Interviewer: Which surface of the target does this nanobody cover?

Designer: A patch of helices, strands and loops on a Bacteroidales polymerase nucleotidyl transferase domain-containing protein. All structures and binding outcomes here come from computation, not measurement.

Interviewer: The target sequence is: MKRPQIVEQIRKALAQVAPDAQAILYGSEARGEARPDSDIDLLILVDGNKLTVNEEDRIITPLYDIEIETGVQINARVLLKKIWENRPFQTPFIFNVMKEGIVL

The starting nanobody, numbered sequentially along its chain, is: QVQLQESGGGLVQPGGSLRLSCAASGSISSFYRMGWYRQDPGKGRELVALITRSGYASYAGSVKGRFTISRDNAKNTVYLEMSSLKPEDTAVYYCNAIRRTEDGGLEEFWGQGTQVTVSS

Predicted starting complex, target first:
Amino acid sequence: MKRPQIVEQIRKALAQVAPDAQAILYGSEARGEARPDSDIDLLILVDGNKLTVNEEDRIITPLYDIEIETGVQINARVLLKKIWENRPFQTPFIFNVMKEGIVL
Amino acid sequence: QVQLQESGGGLVQPGGSLRLSCAASGSISSFYRMGWYRQDPGKGRELVALITRSGYASYAGSVKGRFTISRDNAKNTVYLEMSSLKPEDTAVYYCNAIRRTEDGGLEEFWGQGTQVTVSS
């Protein structure tokens, strides 16, 4: 990790709004190749059978505050854990998360 | 593909007001985030304001209390209401929108920009 202070802010924010979620860092930050202006790519896996727009926004909202404060774009995606566990290994996204992902 | 077109820029005196509009060629309800960036020559783009699908808005400290972002899903348009404008607000303003793809990636869309000039 090149920017561990921002990643720690993310981890703390998620612990407040979604303590049972599993956050996975991927992309250039996970590979140790991030530059100061690189995005932070994040997959957030939540338990349950349904994920509404309001619940997703509630989880992601504190990350947007971090983005504006730090100037570093945070690309976060919230998925149901059960959907993630049943996805095939067919897309570049899935492959990259499985290959390089770091559980926070 | 969705296209974003900004309008409403122009020349205004300090203390003045402008309303920027960002019209999308398609539905904006699929974008989980839309926002406004600005850029001075020779500088990077600065995120000024963003708005989520549920209507949460966040602002850079330099514009908080002076700028308001809003969205109208029926018109597929995002607005930036700018008041108490300062010479430091002079920049090209860009509309931005982000949605997820089915394969788990992101699609990011940008307008061509609209010039805002604050000068006496």

How do they meet?

Designer: The binder's CDR2 lies against an acidic helix carrying Glu56, Asp57 and Asp65. Binder Arg33, in CDR1, rests on target Tyr64 and forms a salt bridge with Glu67. CDR3 reaches the target strand around Asn75 and Arg77. Each variant is compared with the reference, the best design so far.

Interviewer: What does Ser58Tyr/Thr101Glu/Gly104Arg do to the binder?

Designer: Computed binding goes down. In CDR2, position 58 trades its hydrogen bond to target Asp65 for one to Thr61, plus packing on Thr61 and Tyr64. Binder Thr52 loses its bond to Asp57. In CDR3, Glu101 gains a backbone bond to target Arg77, while Arg104 only grazes Phe93. The ring may disturb CDR2, but the changes cannot be separated.

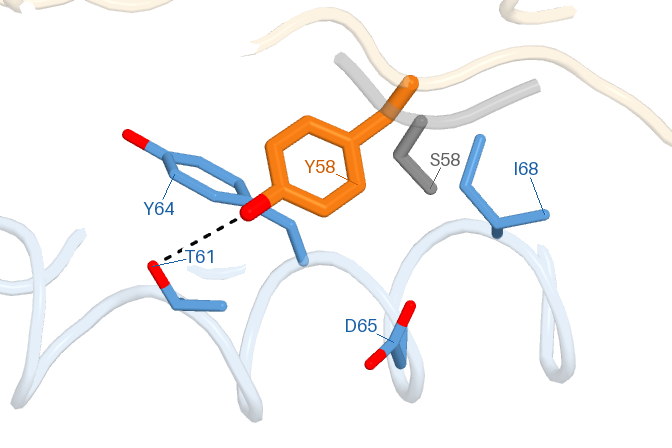
Ser58Tyr near Thr61, Tyr64, Asp65 and Ile68, with the old side chain gray, the new one orange and target residues blue. The close-ups each come from a single predicted structure, whose polar contacts are dashed; some don't hold up in repeat predictions, and the text doesn't count them.

Interviewer: And Ser58Leu/Glu102Gln?

Designer: The modelled interaction gets weaker. Leu58 packs on target Tyr64 but cannot hydrogen-bond to Asp65, which may be the cost. Position 102, in CDR3, has no lasting contact either way.

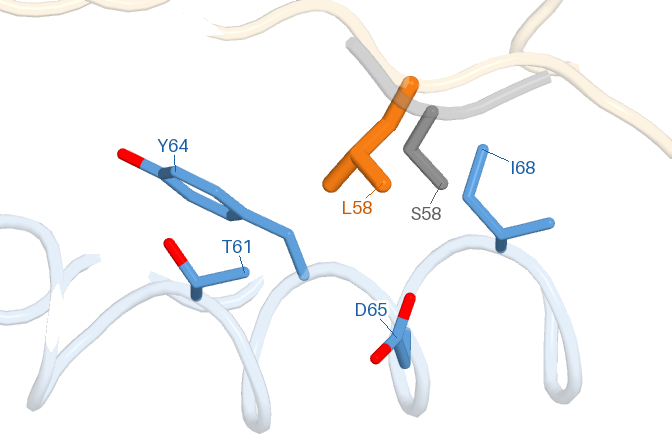
Ser58Leu beside target Thr61, Tyr64, Asp65 and Ile68.

Interviewer: What about Tyr32Ile/Gly104Ile?

Designer: This pair is predicted to improve binding and becomes the reference. Gly104 hardly reached the target, whereas isoleucine packs on Arg77, Leu79, Trp84 and Phe93. Covering that largely hydrophobic patch is the likely gain, although CDR1 position 32, with only glancing contact before and after, may contribute.

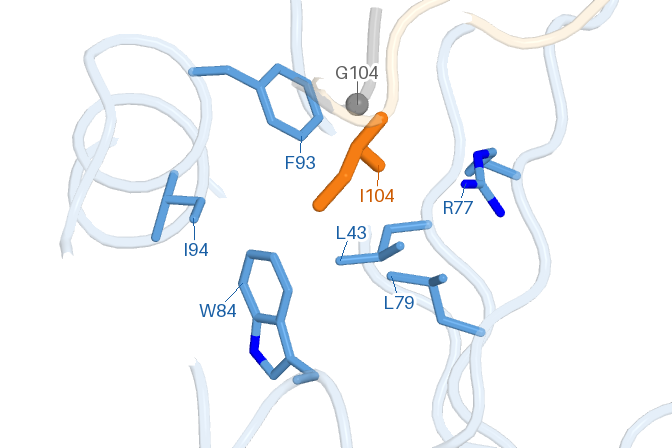
Gly104Ile with target Leu43, Arg77, Leu79, Trp84, Phe93 and Ile94.

Interviewer: How does Leu106Phe fare on top of that?

Designer: Computed binding goes up, so it is carried forward. This CDR3 leucine packed only on target Asn75, while phenylalanine extends over Ala76 and Arg77 too. Binder Thr101 also gains a backbone bond to Arg77. A broad, flat ring seems to suit the strand.

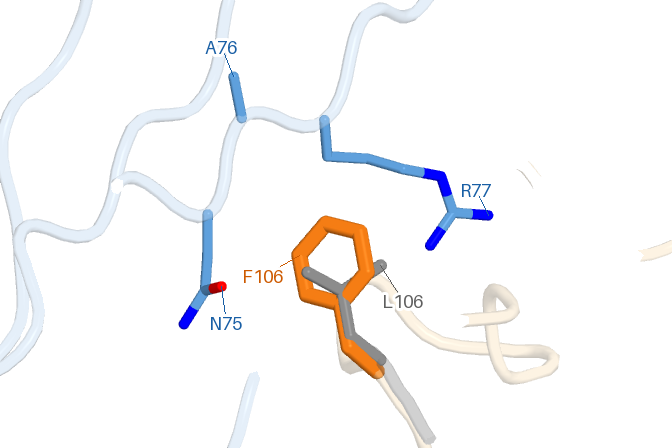
Leu106Phe against target Asn75, Ala76 and Arg77.

Interviewer: What happens with Leu50Met/Asp103Thr/Gly105Leu?

Designer: The modelled interaction gets much weaker, and the binder shifts. Leu105 packs on a hydrophobic area including target Leu79, Trp84 and Ile94, but CDR2 position 50 leaves Tyr64, position 103 leaves Phe93, and binder Thr52 loses its bond to Asp57. The new packing apparently comes at the expense of the existing fit.

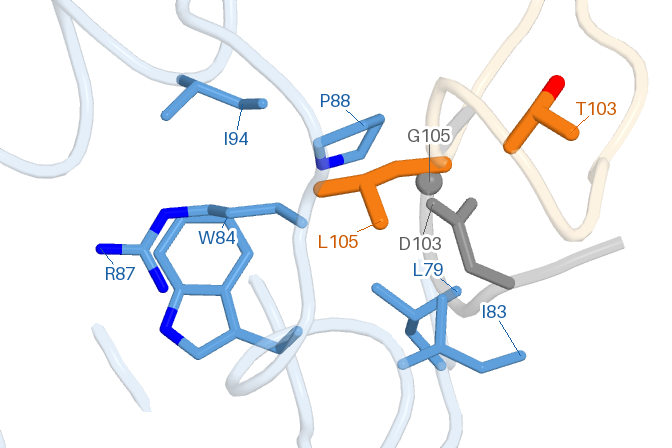
Gly105Leu and Asp103Thr near target Leu79, Trp84, Arg87 and Pro88, with the old binder laid onto the new pose.

Interviewer: And Thr52Met/Thr101Ala/Ile104Val?

Designer: It is predicted to impair binding. Met52 packs along the target helix but gives up the hydrogen bond to Asp57, and binder Ser54 loses its bonds there too. Ala101 drops the backbone bond to Arg77, and the shorter Val104 no longer reaches Tyr26 or Trp84. Any of these losses could matter.

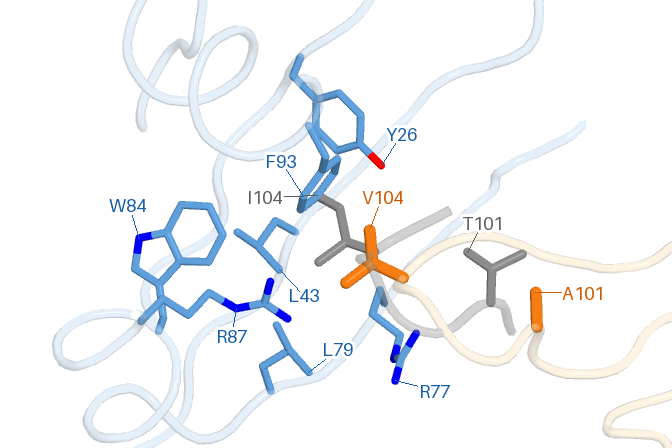
Ile104Val and Thr101Ala near target Tyr26, Arg77, Trp84 and Phe93.

Interviewer: What does Tyr56Leu do alone?

Designer: Computed binding is essentially unchanged, and the reference stays. This CDR2 tyrosine packed on target Thr61 and Asp65 and hydrogen-bonded to the latter. Leucine packs on Asp57 and Thr61 instead, so that bond appears dispensable.

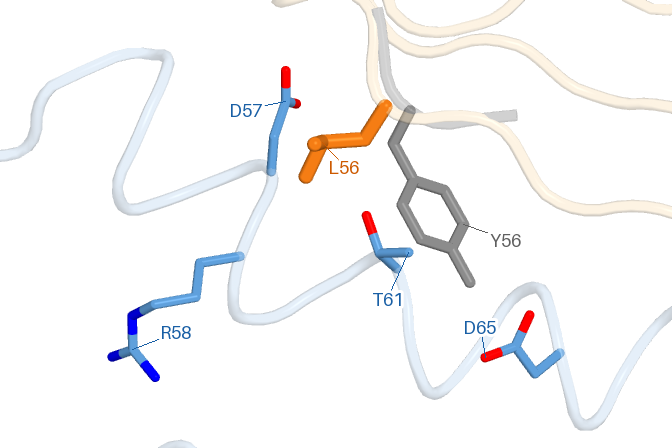
Tyr56Leu beside target Asp57, Arg58, Thr61 and Asp65.

Interviewer: How about Leu50Tyr/Ser58Leu/Phe106Ile?

Designer: Computed binding falls sharply, and no reliable placement of the binder emerges. The changes alter the packing on target Tyr64, the hydrogen bond to Asp65 and the ring over the strand all at once, so the cause is unclear.

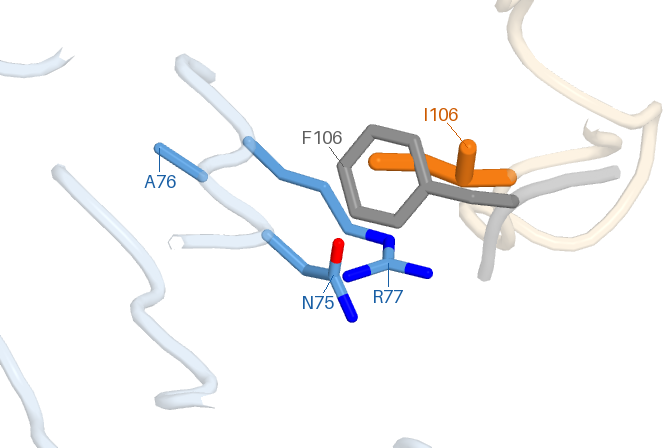
Phe106Ile with target Asn75, Ala76 and Arg77.

Interviewer: And Gly105Asn by itself?

Designer: It is predicted to impair binding severely. Both residues merely brush target Arg77, so direct contacts explain little. Elsewhere, binder Thr52, Thr101 and Glu108 lose hydrogen bonds to Asp57, Arg77 and Gln73, respectively. Glycine may allow a CDR3 shape that larger residues disrupt, which would also fit the variant containing Leu105.

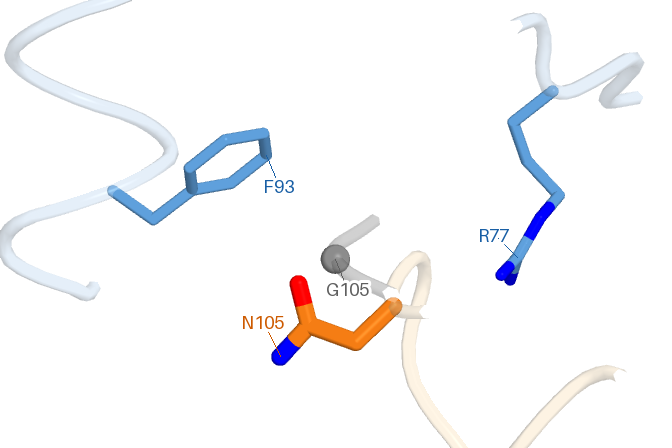
Gly105Asn near target Arg77 and Phe93.

Interviewer: What comes of Leu50Ile/Thr52Lys/Asp103Glu?

Designer: The modelled interaction gets far weaker, with no dependable pose. In the reference, Leu50 and Thr52 pack on target Tyr64, Thr52 bonds to Asp57, and Asp103 lies on Phe93. Lysine might be too long for the threonine's place despite the acids nearby, but that is a guess.

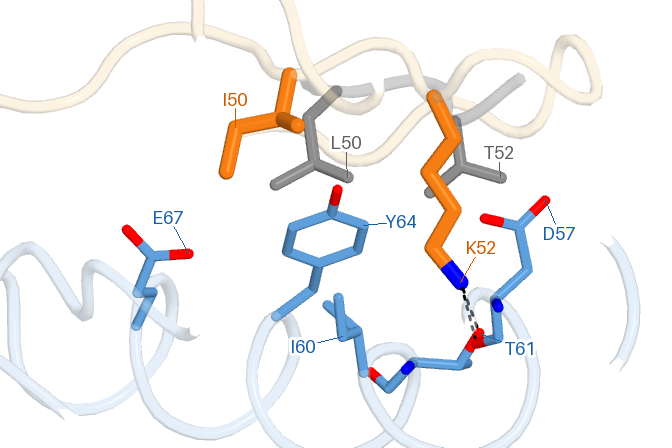
Thr52Lys and Leu50Ile near target Asp57, Ile60, Thr61, Tyr64 and Glu67.

Interviewer: And Arg33Gly/Arg53Met?

Designer: Computed binding drops steeply, and the binder's position becomes uncertain. The changes remove Arg33's salt bridge to target Glu67 and the one from Arg53, in CDR2, to Glu56. Those positive charges probably help orient the binder on the acidic helix.

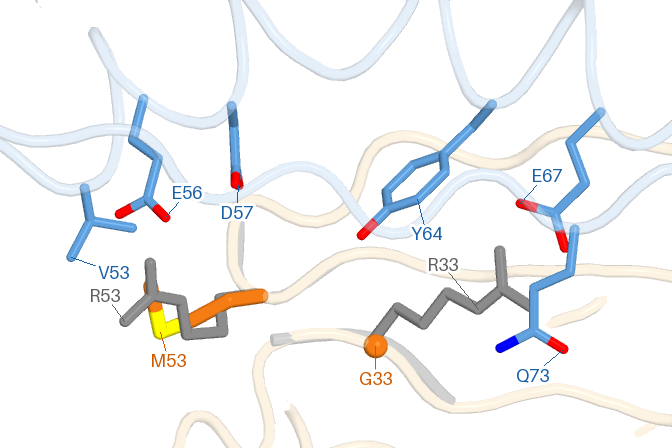
Arg53Met and Arg33Gly near target Val53, Glu56, Tyr64 and Glu67, with the variant laid onto the earlier design's pose.

Interviewer: What about Tyr59Pro/Phe106Glu?

Designer: A large loss of binding is predicted. Glu106 keeps only the packing on target Asn75, giving up Ala76 and Arg77. Position 59 just skims Ile68 either way, but binder Thr52 and Ser54 lose their hydrogen bonds to Asp57, so proline may also distort CDR2.

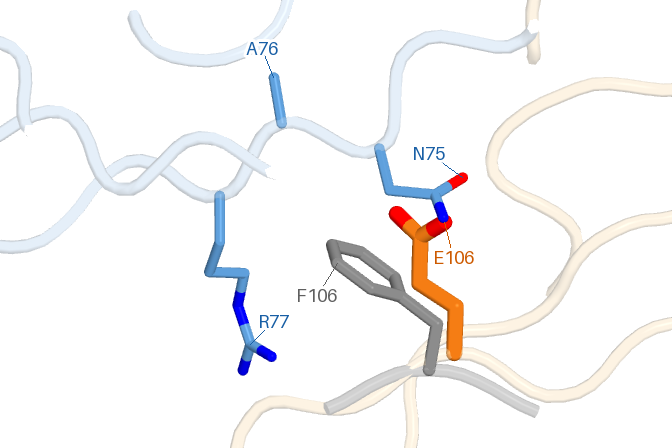
Phe106Glu against target Asn75, Ala76 and Arg77.

Interviewer: How does Tyr56Leu/Arg100Tyr/Glu108Asp turn out?

Designer: The modelled interaction gets stronger, making this the reference. In CDR3, Arg100 formed a salt bridge with target Glu56 but sat near the like-charged Arg77. Tyrosine sheds both the bridge and the repulsion, packing on Leu43, Arg77 and Phe93. Leu56 packs on Asp57, and Asp108 keeps the bond to Gln73, though close to acidic Asp39. Since Tyr56Leu alone made little difference, Tyr100 is the likeliest source of the gain, but it is not isolated.

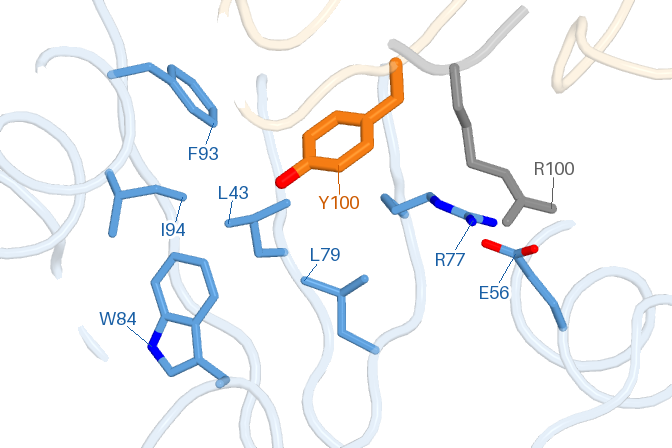
Arg100Tyr among target Leu43, Glu56, Arg77 and Phe93.

Interviewer: And Arg33His/Glu102Asp/Asp108Glu?

Designer: Computed binding goes down a long way. His33 packs on and hydrogen-bonds to target Tyr64 but loses the Glu67 salt bridge. In this reference, binder Glu102 forms a salt bridge with Arg87 and contacts Thr91 and Ile94, all of which the shorter aspartate loses. Glu108 still bonds to Gln73, so the first two changes look more responsible.

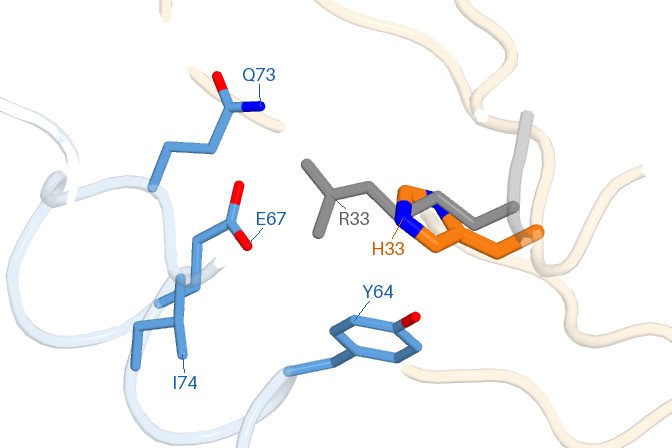
Arg33His beside target Tyr64, Glu67, Gln73 and Ile74.

Interviewer: What does Leu50Ile/Ser54Ile/Asp108Gln do?

Designer: The modelled interaction stays about level, so the reference holds. Ile50 still packs on target Tyr64. Ile54 loses the side-chain bond to Asp57 but keeps the backbone one and adds packing on Val53. Gln108 retains the Gln73 bond without placing a charge near Asp39. Gains and losses may cancel.

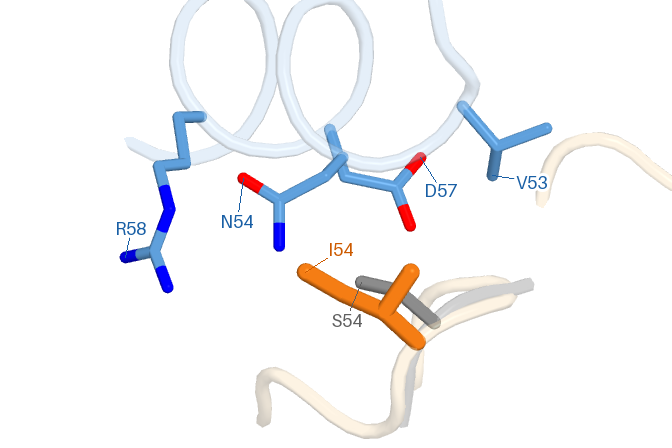
Ser54Ile with target Val53, Asn54, Asp57 and Arg58.

Interviewer: And Arg33Lys/Leu50Arg/Arg53Lys?

Designer: These are predicted to impair binding greatly. Lys33 and Arg50 both pack on target Tyr64 and pair with Glu67, while Lys53 loses the salt bridge to Glu56. That loss, or crowding positive charges around Tyr64, could explain it. Positive charge alone seems insufficient.

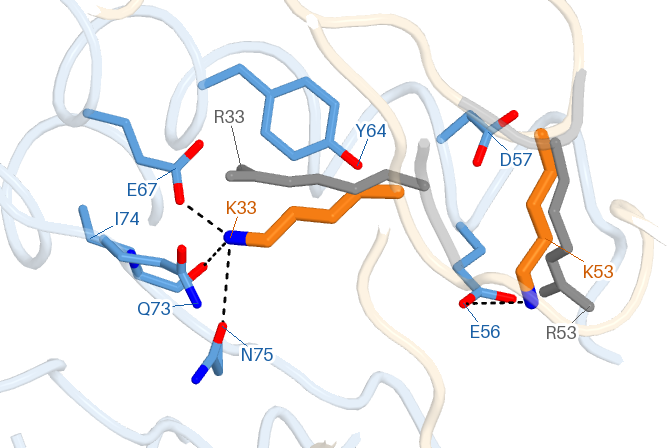
Arg33Lys and Arg53Lys near target Glu56, Asp57, Tyr64, Glu67 and Asn75.

Interviewer: What about Arg33Tyr alone?

Designer: The modelled interaction gets much weaker, and no trustworthy pose remains. Tyrosine cannot form the salt bridge to target Glu67, and its ring may fit poorly beside Tyr64. Here the loss traces to position 33 itself.

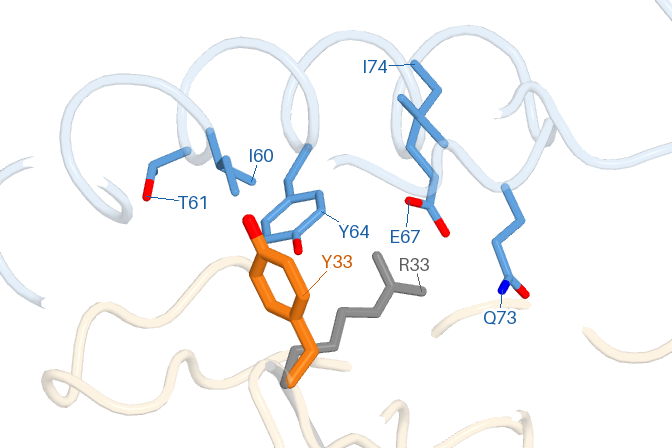
Arg33Tyr near target Tyr64, Glu67 and Gln73, with the variant laid onto the earlier design's pose.

Interviewer: And Ser58Asp/Asp103Tyr/Asp108Tyr?

Designer: Computed binding goes down. Tyr103 packs on target Thr91, and Tyr108 exchanges the Gln73 bond for bonds to Asp39 and Asn75. Asp58 packs on Ile68 but brings a negative charge close to Asp65, a repulsion that may outweigh the new contacts.

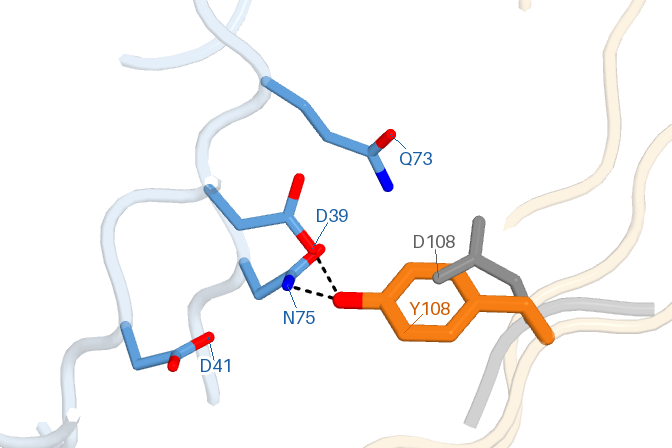
Asp108Tyr with target Asp39, Asp41, Gln73 and Asn75.

Interviewer: Which design is best overall?

Designer: The one carrying Tyr32Ile/Tyr56Leu/Arg100Tyr/Gly104Ile/Leu106Phe/Glu108Asp. It is predicted to bind far better than the start, with a confidently modelled interface.

Its sequence is: QVQLQESGGGLVQPGGSLRLSCAASGSISSFIRMGWYRQDPGKGRELVALITRSGLASYAGSVKGRFTISRDNAKNTVYLEMSSLKPEDTAVYYCNAIRYTEDIGFEDFWGQGTQVTVSS

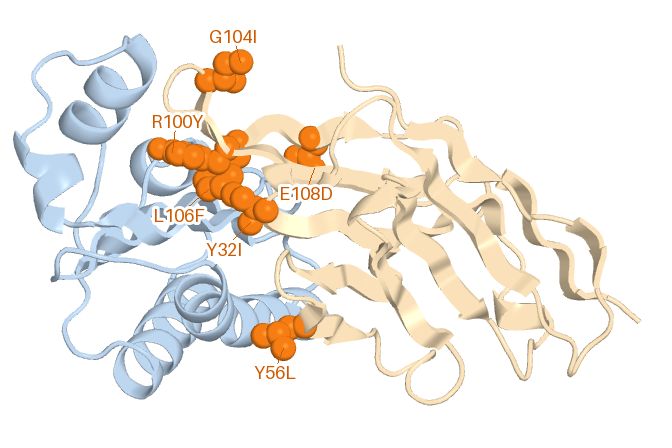
The final complex, with the target pale blue, the binder pale orange and side chains that differ from the start as orange spheres.

Interviewer: So what does this target want from a binder?

Designer: Along the acidic helix, the predictions favor binder Arg33 against target Tyr64 and Glu67, and Arg53 paired with Glu56. They also favor leucine or isoleucine at 50 on Tyr64, with Thr52 and the backbone of 54 hydrogen-bonding to Asp57.

In CDR3, they favor aromatic side chains: Phe106 over target Asn75 to Arg77, and probably Tyr100 against Leu43, Arg77 and Phe93. Glu102 supplies a long acidic side chain for Arg87. Ile104 arrived with a predicted gain, though its packing is not among the final model's main contacts.

Binder positions 54, 56 and 108 look more tolerant. The predictions argue against replacing Arg33 or Gly105 and, less directly, against bulky or acidic residues at 58. Extra contacts seem of little use when they unsettle the binder's hold on the helix.